A tryptophan on a helix of the target, a PqqD family protein from Phocaeicola, lay among leucines and a tyrosine in a hydrophobic patch beside an exposed strand. A 73-residue minibinder was modelled against this site and varied in rounds, each made on the best design so far. All structures and effects on binding described here were inferred by computation, and none was measured.

Target sequence: MKNDKIRPKNGLQLRKIGDRYMIVDSVDGATNLCDVYSLNRTAARIWEYIGENASTFDELAGWLCDTYAVEKETLTRDLERLLVQWETEGLITLIPNG

Starting binder sequence: SSREFPFGFKRYPVESPEDLFDTIIEIVRESEDDDEEIKEQVIEFLEEIIEKAEKNGNEWADAAKIFLEEVEQ

Computed backbone of the complex, before any changes:
């Protein structure tokens, strides 16, 4: 993950209804029909950003620091936790950078 | 403040067509918007999910489509 470019898995779409954000993922061969994920506005902005700009962790952290005027140290743990969650759920693709 | 900064992310596994409706409604209910446009957007979203499942050959899509038609009555 450190040097990989990060982007959403193909075929996933973020849907906004009211002020809520959702993604639906179909799960082949599983016991459940699909998974629904809710995202808050900040997580949704990250999802949209990596959909337009496949980004490394450091590039994404830099963008967030600029966007929210926060120190990189403040957001790094929370960002790593979010991306690990997305990877665990199979929602993102990691592309070797180089 | 700090609430927007922790990234919000929650998984809702869906085990039946009824669960799909209930889950999306539960998530949207947290919005302060409660008007008719929200209801129309939820129905449109459900139709998109079912259509995609049909294209992928998922057998549950047929049951979900029938359920959605009954709910819309």

In the starting model, binder F9 rested against that tryptophan, W86, while binder F5 and F7 covered neighbouring helical surface. Binder K10 and Y12 paired through their backbones with target S38 and V36. Two binder helices lay across a second patch around target I17 and M22, flanked by R15 and R20.

## Round 1: position 27

Substituting I to T at position 27 lowered predicted affinity relative to the starting design. The isoleucine, on the binder's first helix, had lain against target R20, M22 and S38. Threonine kept R20 and reached I17 but left the other two, suggesting that a smaller, more polar side chain covered this surface less well.

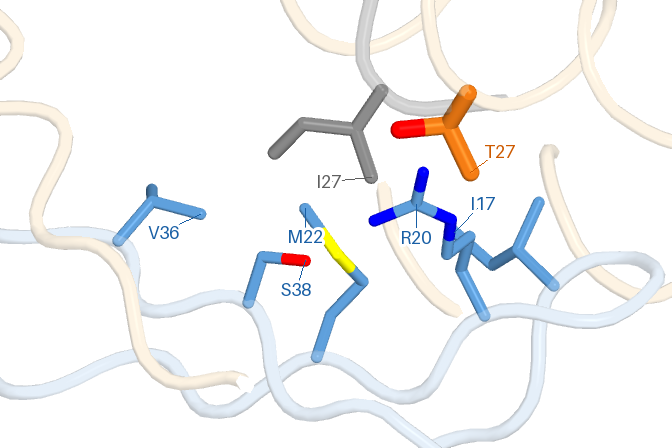
I to T at position 27, with the old side chain in gray, the new one in orange, and target I17, R20, M22, V36 and S38 in blue. In every panel, a dashed line is a polar contact in that particular model; some don't hold up in repeat predictions, and the text doesn't count them.

## Round 2: positions 9, 33, 42 and 45

The combination of F to R at position 9, D to Y at 33, V to Q at 42 and F to I at 45 produced a large predicted loss. Binder F9 had been surrounded by target Y37, L39, L82, Q85, W86, E89 and L91. Arginine bonded to Q85 and E89 but abandoned the hydrophobic residues, a likely cause that was not tested alone. Binder Q42 also drew back from target I17, binder I45 missed target V24, and binder Y33 found no steady partner.

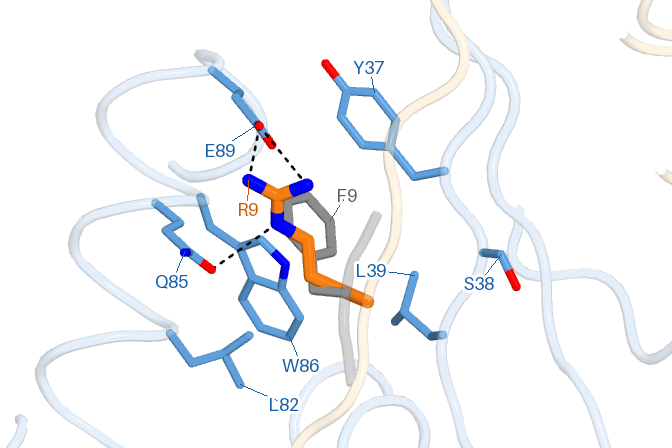
F to R at position 9, among target Y37, L39, L82, Q85, W86 and E89.

## Round 3: positions 5, 8, 27 and 30

A variant with F to K at position 5, G to E at 8, I to T at 27 and E to K at 30 underperformed in silico. Binder K5 traded packing against target V70 and L75 for a place near the like charge of R81, and binder K30 gave up a salt bridge to target R20. Binder E8 added contact with target N40. The threonine, already unfavourable alone, made no lasting contact.

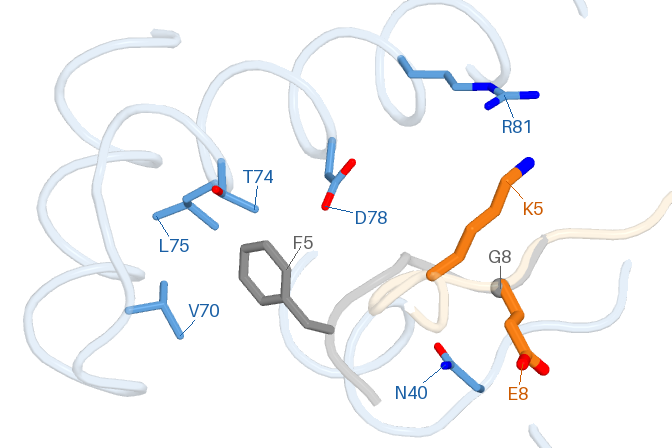
G to E at position 8 and F to K at position 5, with target N40, V70, L75 and R81.

## Round 4: position 6

Predicted affinity was essentially unchanged by P to G at position 6. Both residues hydrogen-bonded to target N40 through the backbone, an interaction that apparently did not need the proline ring.

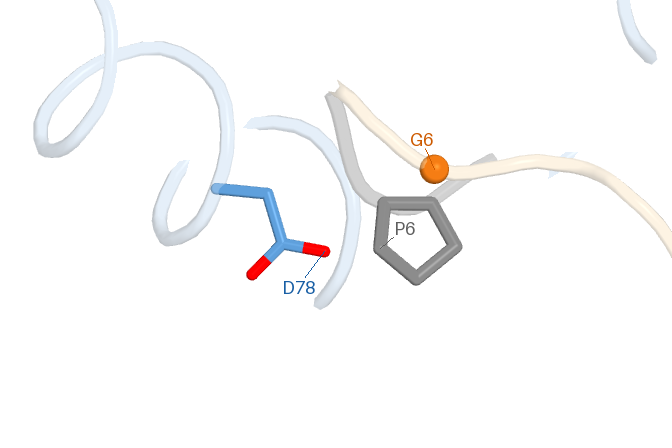
P to G at position 6, near target D78.

## Round 5: position 2

With S to N at position 2, the design performed comparably in silico. Neither small polar residue, close to the binder's N terminus, engaged the target consistently.

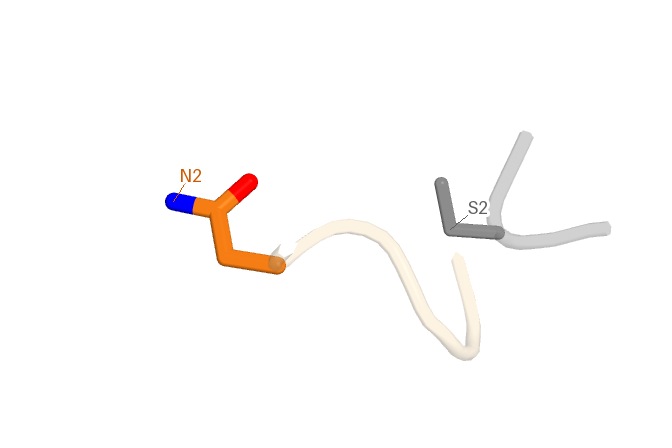
S to N at position 2, with the old binder overlaid on the new pose and no target residue close enough to draw.

## Round 6: position 15

The substitution E to A at position 15 brought no clear predicted gain or loss. Glutamate had only grazed target N32 and L33, and alanine just as lightly brushed these and T31, so the charge seemed to contribute little.

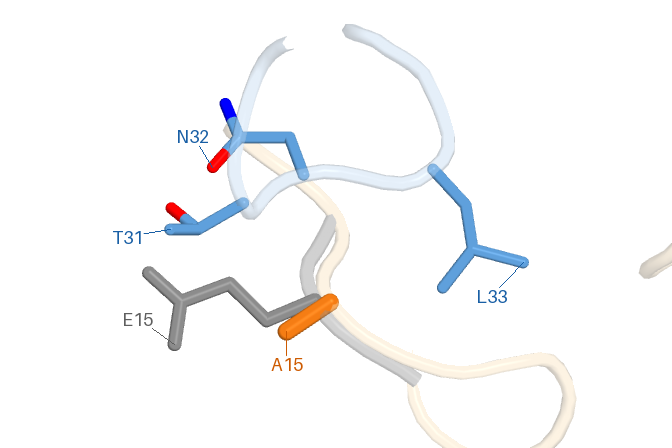
E to A at position 15, beside target T31, N32 and L33.

## Round 7: position 4

The design with E to L at position 4 was predicted to bind more weakly. Leucine reached target T74, whereas glutamate had lacked a steady partner. Other contacts rearranged, however: some formed, while binder F7 lost target A43 and binder I24 lost target M22. The new contact may have come at the expense of the overall fit.

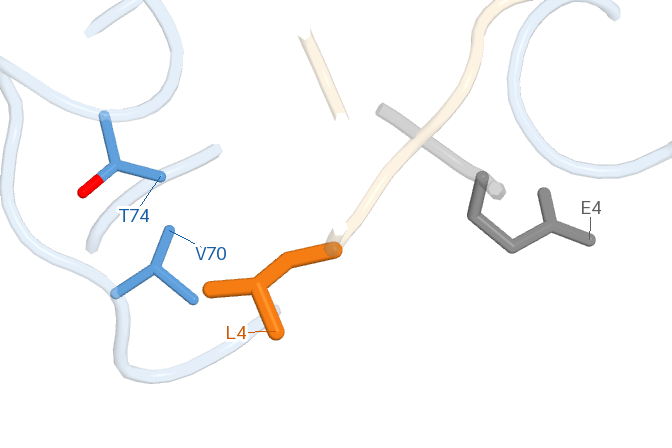
E to L at position 4, near target V70 and T74, with the old binder overlaid on the new pose.

## Round 8: positions 10, 11, 24 and 31

When K to F at position 10, R to W at 11, I to L at 24 and S to T at 31 were combined, predicted affinity decreased. The pose shifted: binder W11 occupied the pocket around target W86, and binder F10 bonded to the backbone of target N40, where K10 had paired with target S38. The strand appeared to have slipped by two residues, perhaps because tryptophan competed with binder F9 for the pocket.

The arginine's salt bridges to target D35 and E89 were lost, as was the serine's hydrogen bond to target D19. Binder L24 met target I17 in place of M22.

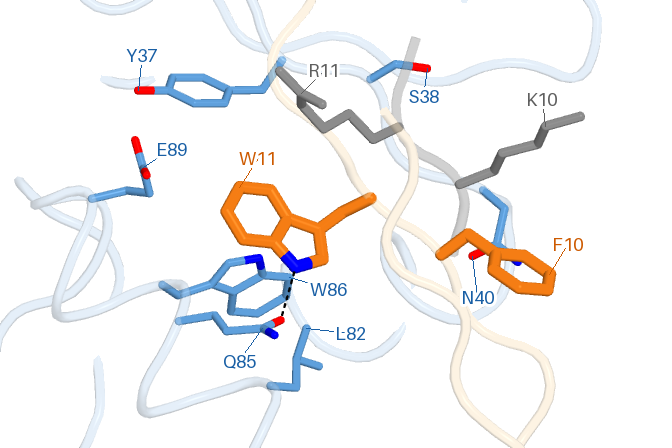
R to W at position 11 and K to F at position 10, with target Y37, N40, W86 and E89 and the old binder overlaid on the new pose.

## Round 9: positions 3, 5, 17 and 44

Together, R to S at position 3, F to Q at 5, P to L at 17 and E to W at 44 gave a predicted loss. Glutamine did not replace the ring's packing against target V70 and L75, leucine only skimmed target L33, and tryptophan could not retain the salt bridge to target R15. Position 3 remained uninvolved, so the cost probably lay among the other three.

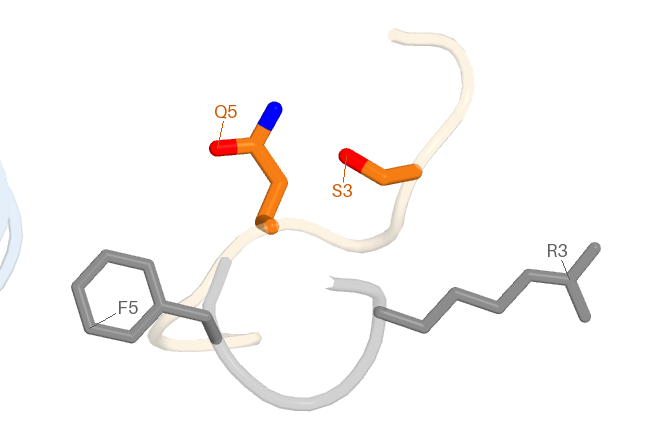
F to Q at position 5 and R to S at position 3, with the old binder overlaid on the new pose and no target residue close enough to draw.

## Round 10: positions 5, 8, 38 and 45

A design carrying F to Y at position 5, G to E at 8, I to T at 38 and F to L at 45 outperformed the starting design in silico. Tyrosine preserved the ring's contacts with target V70 and L75 and added a hydrogen bond to D78, a natural partner for its hydroxyl. Binder E8 packed against target N40 and formed a salt bridge with target R20, which binder E30 relinquished.

On the second helix, binder T38 touched target G18 as well as I17, while the smaller binder L45 retained only target M22. No single substitution could be credited, and all four were carried forward in the best design so far.

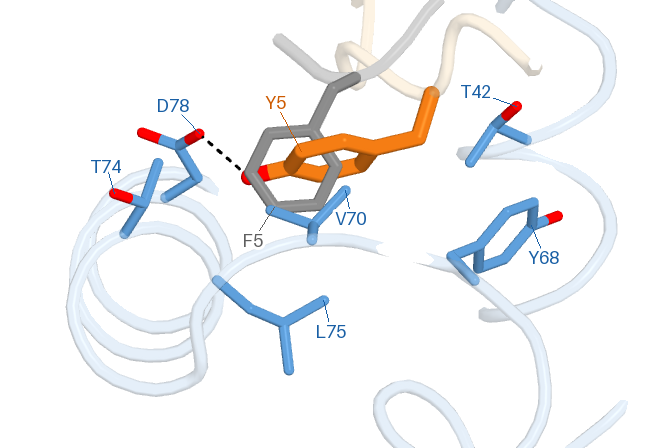
F to Y at position 5, with target T42, Y68, V70, T74, L75 and D78.

## Round 11: position 8

On this new background, E to L at position 8 left predicted affinity about level. Leucine maintained the backbone bonds and packing at target N40 without the salt bridge to R20, whose loss may have been offset by a new backbone bond from binder E30 to that arginine. The charge seemed dispensable, although glutamate was retained.

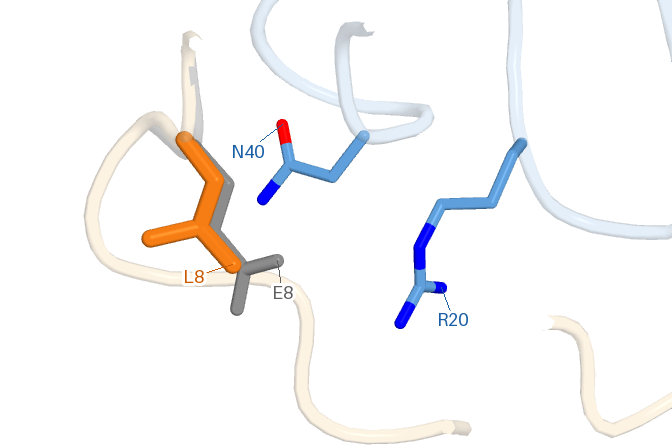
E to L at position 8, beside target R20 and N40.

## Round 12: positions 8, 12, 44 and 49

Introducing E to K at position 8, Y to K at 12, E to H at 44 and I to L at 49 decreased predicted affinity. Binder K8 lost the salt bridge to target R20, but so had leucine without penalty. Binder K12 still paired with target V36, and positions 44 and 49 were marginal before and after. Added positive charge near the target's arginines may have mattered, but the contacts did not settle the cause.

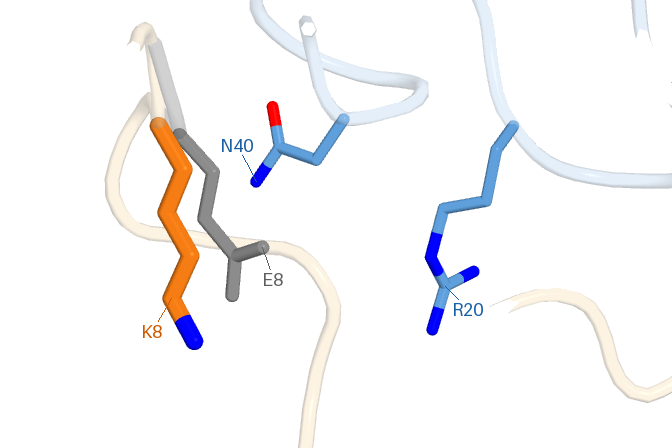
E to K at position 8, beside target R20 and N40.

## Round 13: position 23

With T to A at position 23, the binder was predicted to bind more tightly. Both residues packed against target V36, so the contacts did not explain the gain. Alanine's greater helix propensity, or removal of a hydroxyl beside a nonpolar side chain, may have helped. This variant became the best design so far, and A23 was carried forward.

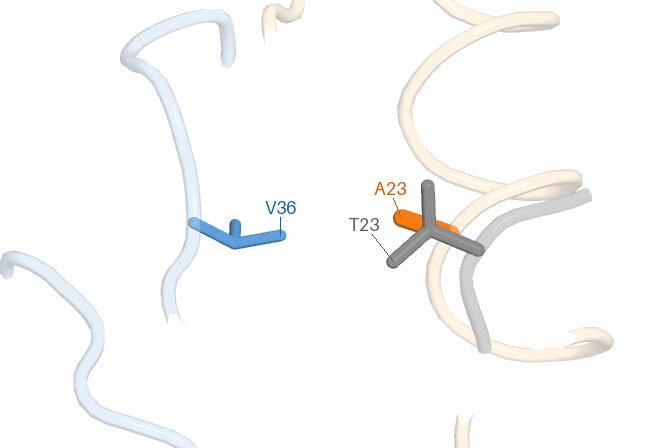
T to A at position 23, against target V36.

## Round 14: position 14

Changing V to I at position 14 made no appreciable difference in silico. Either residue lay along target L33, C34, D35 and V36, with a backbone hydrogen bond to D35. The extra carbon seemed to fit without adding anything, and valine stayed.

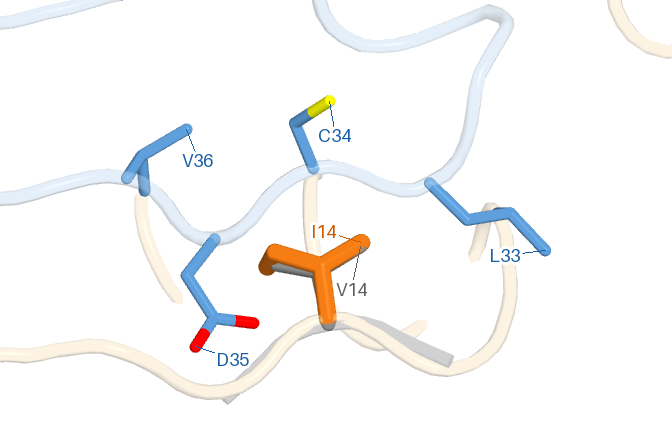
V to I at position 14, alongside target L33, C34, D35 and V36.

## Round 15: positions 11, 12, 41 and 42

After R to I at position 11, Y to W at 12, Q to L at 41 and V to M at 42, predicted affinity was much lower. Isoleucine still touched target Y37 but could not reproduce the salt bridges to D35 and E89. Binder L41 and M42 both lost packing against target I17, and the glutamine's hydrogen bond to the backbone of target G18 disappeared. Binder W12 preserved the contacts with target V36, making it a less likely cause.

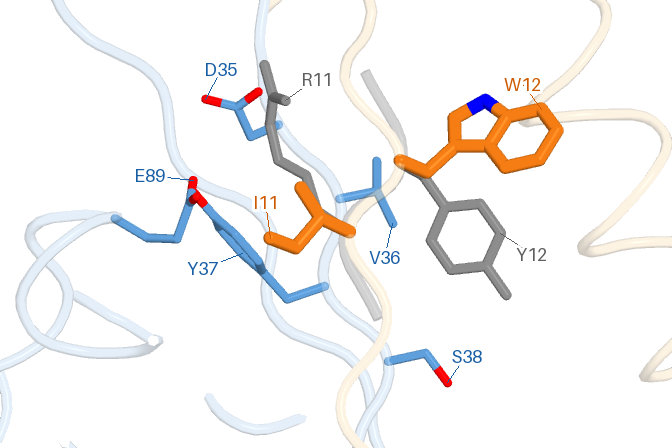
R to I at position 11 and Y to W at position 12, with target D35, V36, Y37, S38 and E89.

## Round 16: positions 9, 48, 52 and 56

The variant with F to Y at position 9, E to Q at 48, K to Y at 52 and N to M at 56 underperformed by a wide margin in silico. Binder Y9 stayed against target W86 but lost L39, E89 and L91, suggesting that a hydroxyl fitted this largely nonpolar pocket poorly. The others could also have contributed: binder Q48 reduced a salt bridge with target R15 to a hydrogen bond, binder Y52 exchanged target S26 for T31, and binder M56 left target G29.

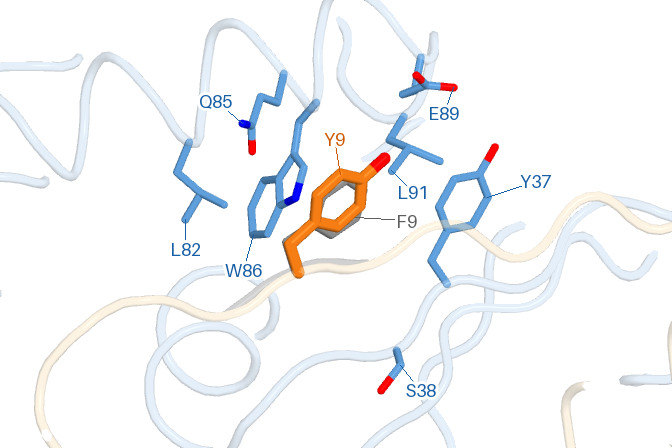
F to Y at position 9, among target Y37, L82, Q85, W86, E89 and L91.

## Round 17: position 20

The single substitution L to R at position 20 resulted in a predicted loss. Leucine had made only glancing contact with target V36, whereas arginine formed a salt bridge with target D25. Meanwhile, binder V14 lost target V36, and binder I27 lost target I17 and R20. Accommodating the long, charged side chain may have disturbed more useful packing.

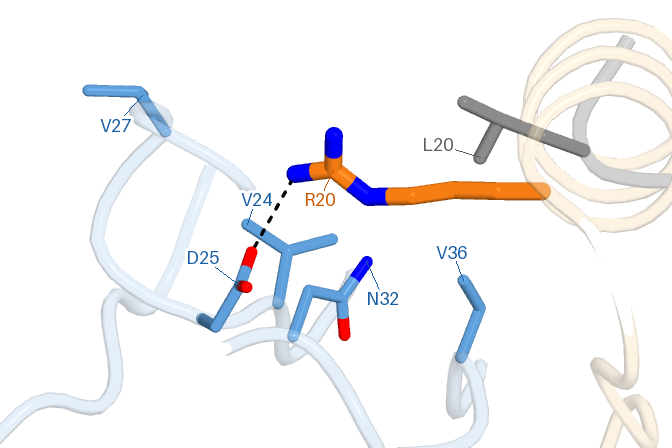
L to R at position 20, with target V24, D25, V27, N32 and V36.

## Round 18: position 58

Predicted affinity held roughly steady with N to S at position 58. Asparagine had brushed target G29 and A30, and serine brushed T31 and N32 instead, consistent with a peripheral position.

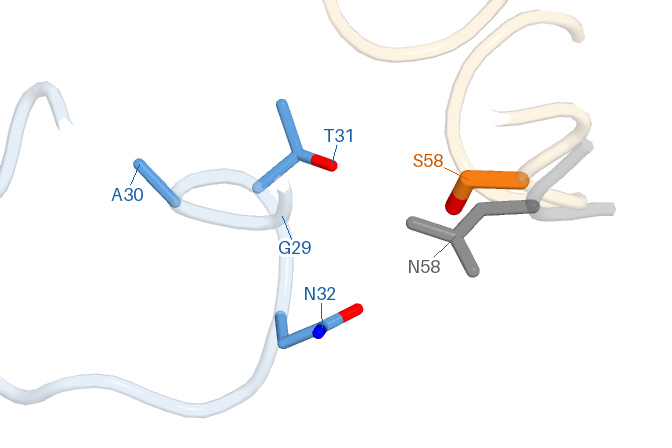
N to S at position 58, near target G29, A30, T31 and N32.

## Round 19: positions 11, 20, 44 and 48

A design combining R to H at position 11, L to S at 20, E to D at 44 and E to R at 48 was predicted to bind far more weakly. Histidine, shorter and mostly neutral, offered target D35 and E89 hydrogen bonds in place of salt bridges. Binder R48 put a positive charge beside target R15, although binder D44 gained a salt bridge there, and position 20 remained marginal. Binder T38 and Q41 also lost target I17. Poorer charge matching plausibly contributed, but no substitution was isolated.

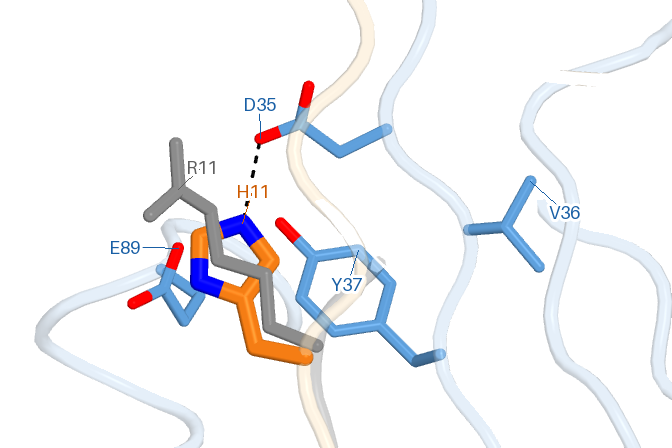
R to H at position 11, with target D35, V36, Y37 and E89.

## The resulting design

The best design overall was that of round 13. It differed from the start by F to Y at position 5, G to E at 8, T to A at 23, I to T at 38 and F to L at 45, and had higher predicted affinity and a confidently modelled interface.

Final binder sequence: SSREYPFEFKRYPVESPEDLFDAIIEIVRESEDDDEETKEQVIELLEEIIEKAEKNGNEWADAAKIFLEEVEQ

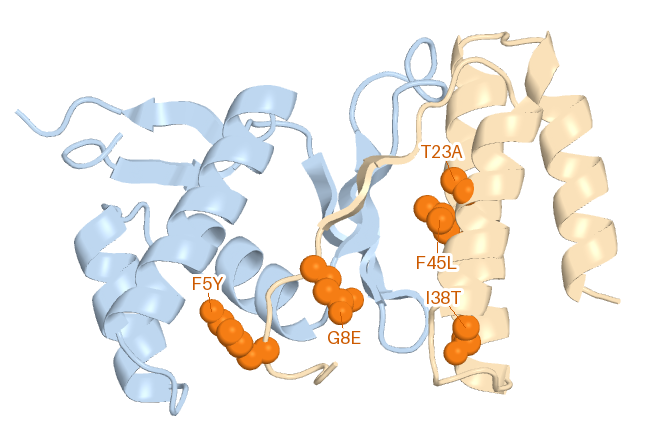
The final complex, with the target in pale blue, the binder in pale orange and the side chains that differ from the start as orange spheres.

The predictions favoured a binder that paired its backbone with target V36, S38 and N40 and presented aromatic rings to the adjacent helices. These were binder F9 at target W86, binder F7 against target I46, L79 and L82, and binder Y5 on target V70 and L75, within reach of D78. They also favoured arginine at binder position 11, bridging target D35 and E89, and an acid at binder position 48, facing target R15. These preferences were inferred from contacts and combined substitutions. Single substitutions gave more direct support for nonpolar residues on the binder's first helix: leucine over arginine at 20, alanine over threonine at 23, and isoleucine over threonine at 27.

Binder positions 2, 6, 8, 14, 15 and 58 tolerated the single substitutions tried. The predictions argued against polar groups at position 9, loss of the ring at 5, a competing aromatic at 11, positive charge beside the target's arginines, and uncovering target I17. They also disfavoured new peripheral contacts that came with losses in the existing packing.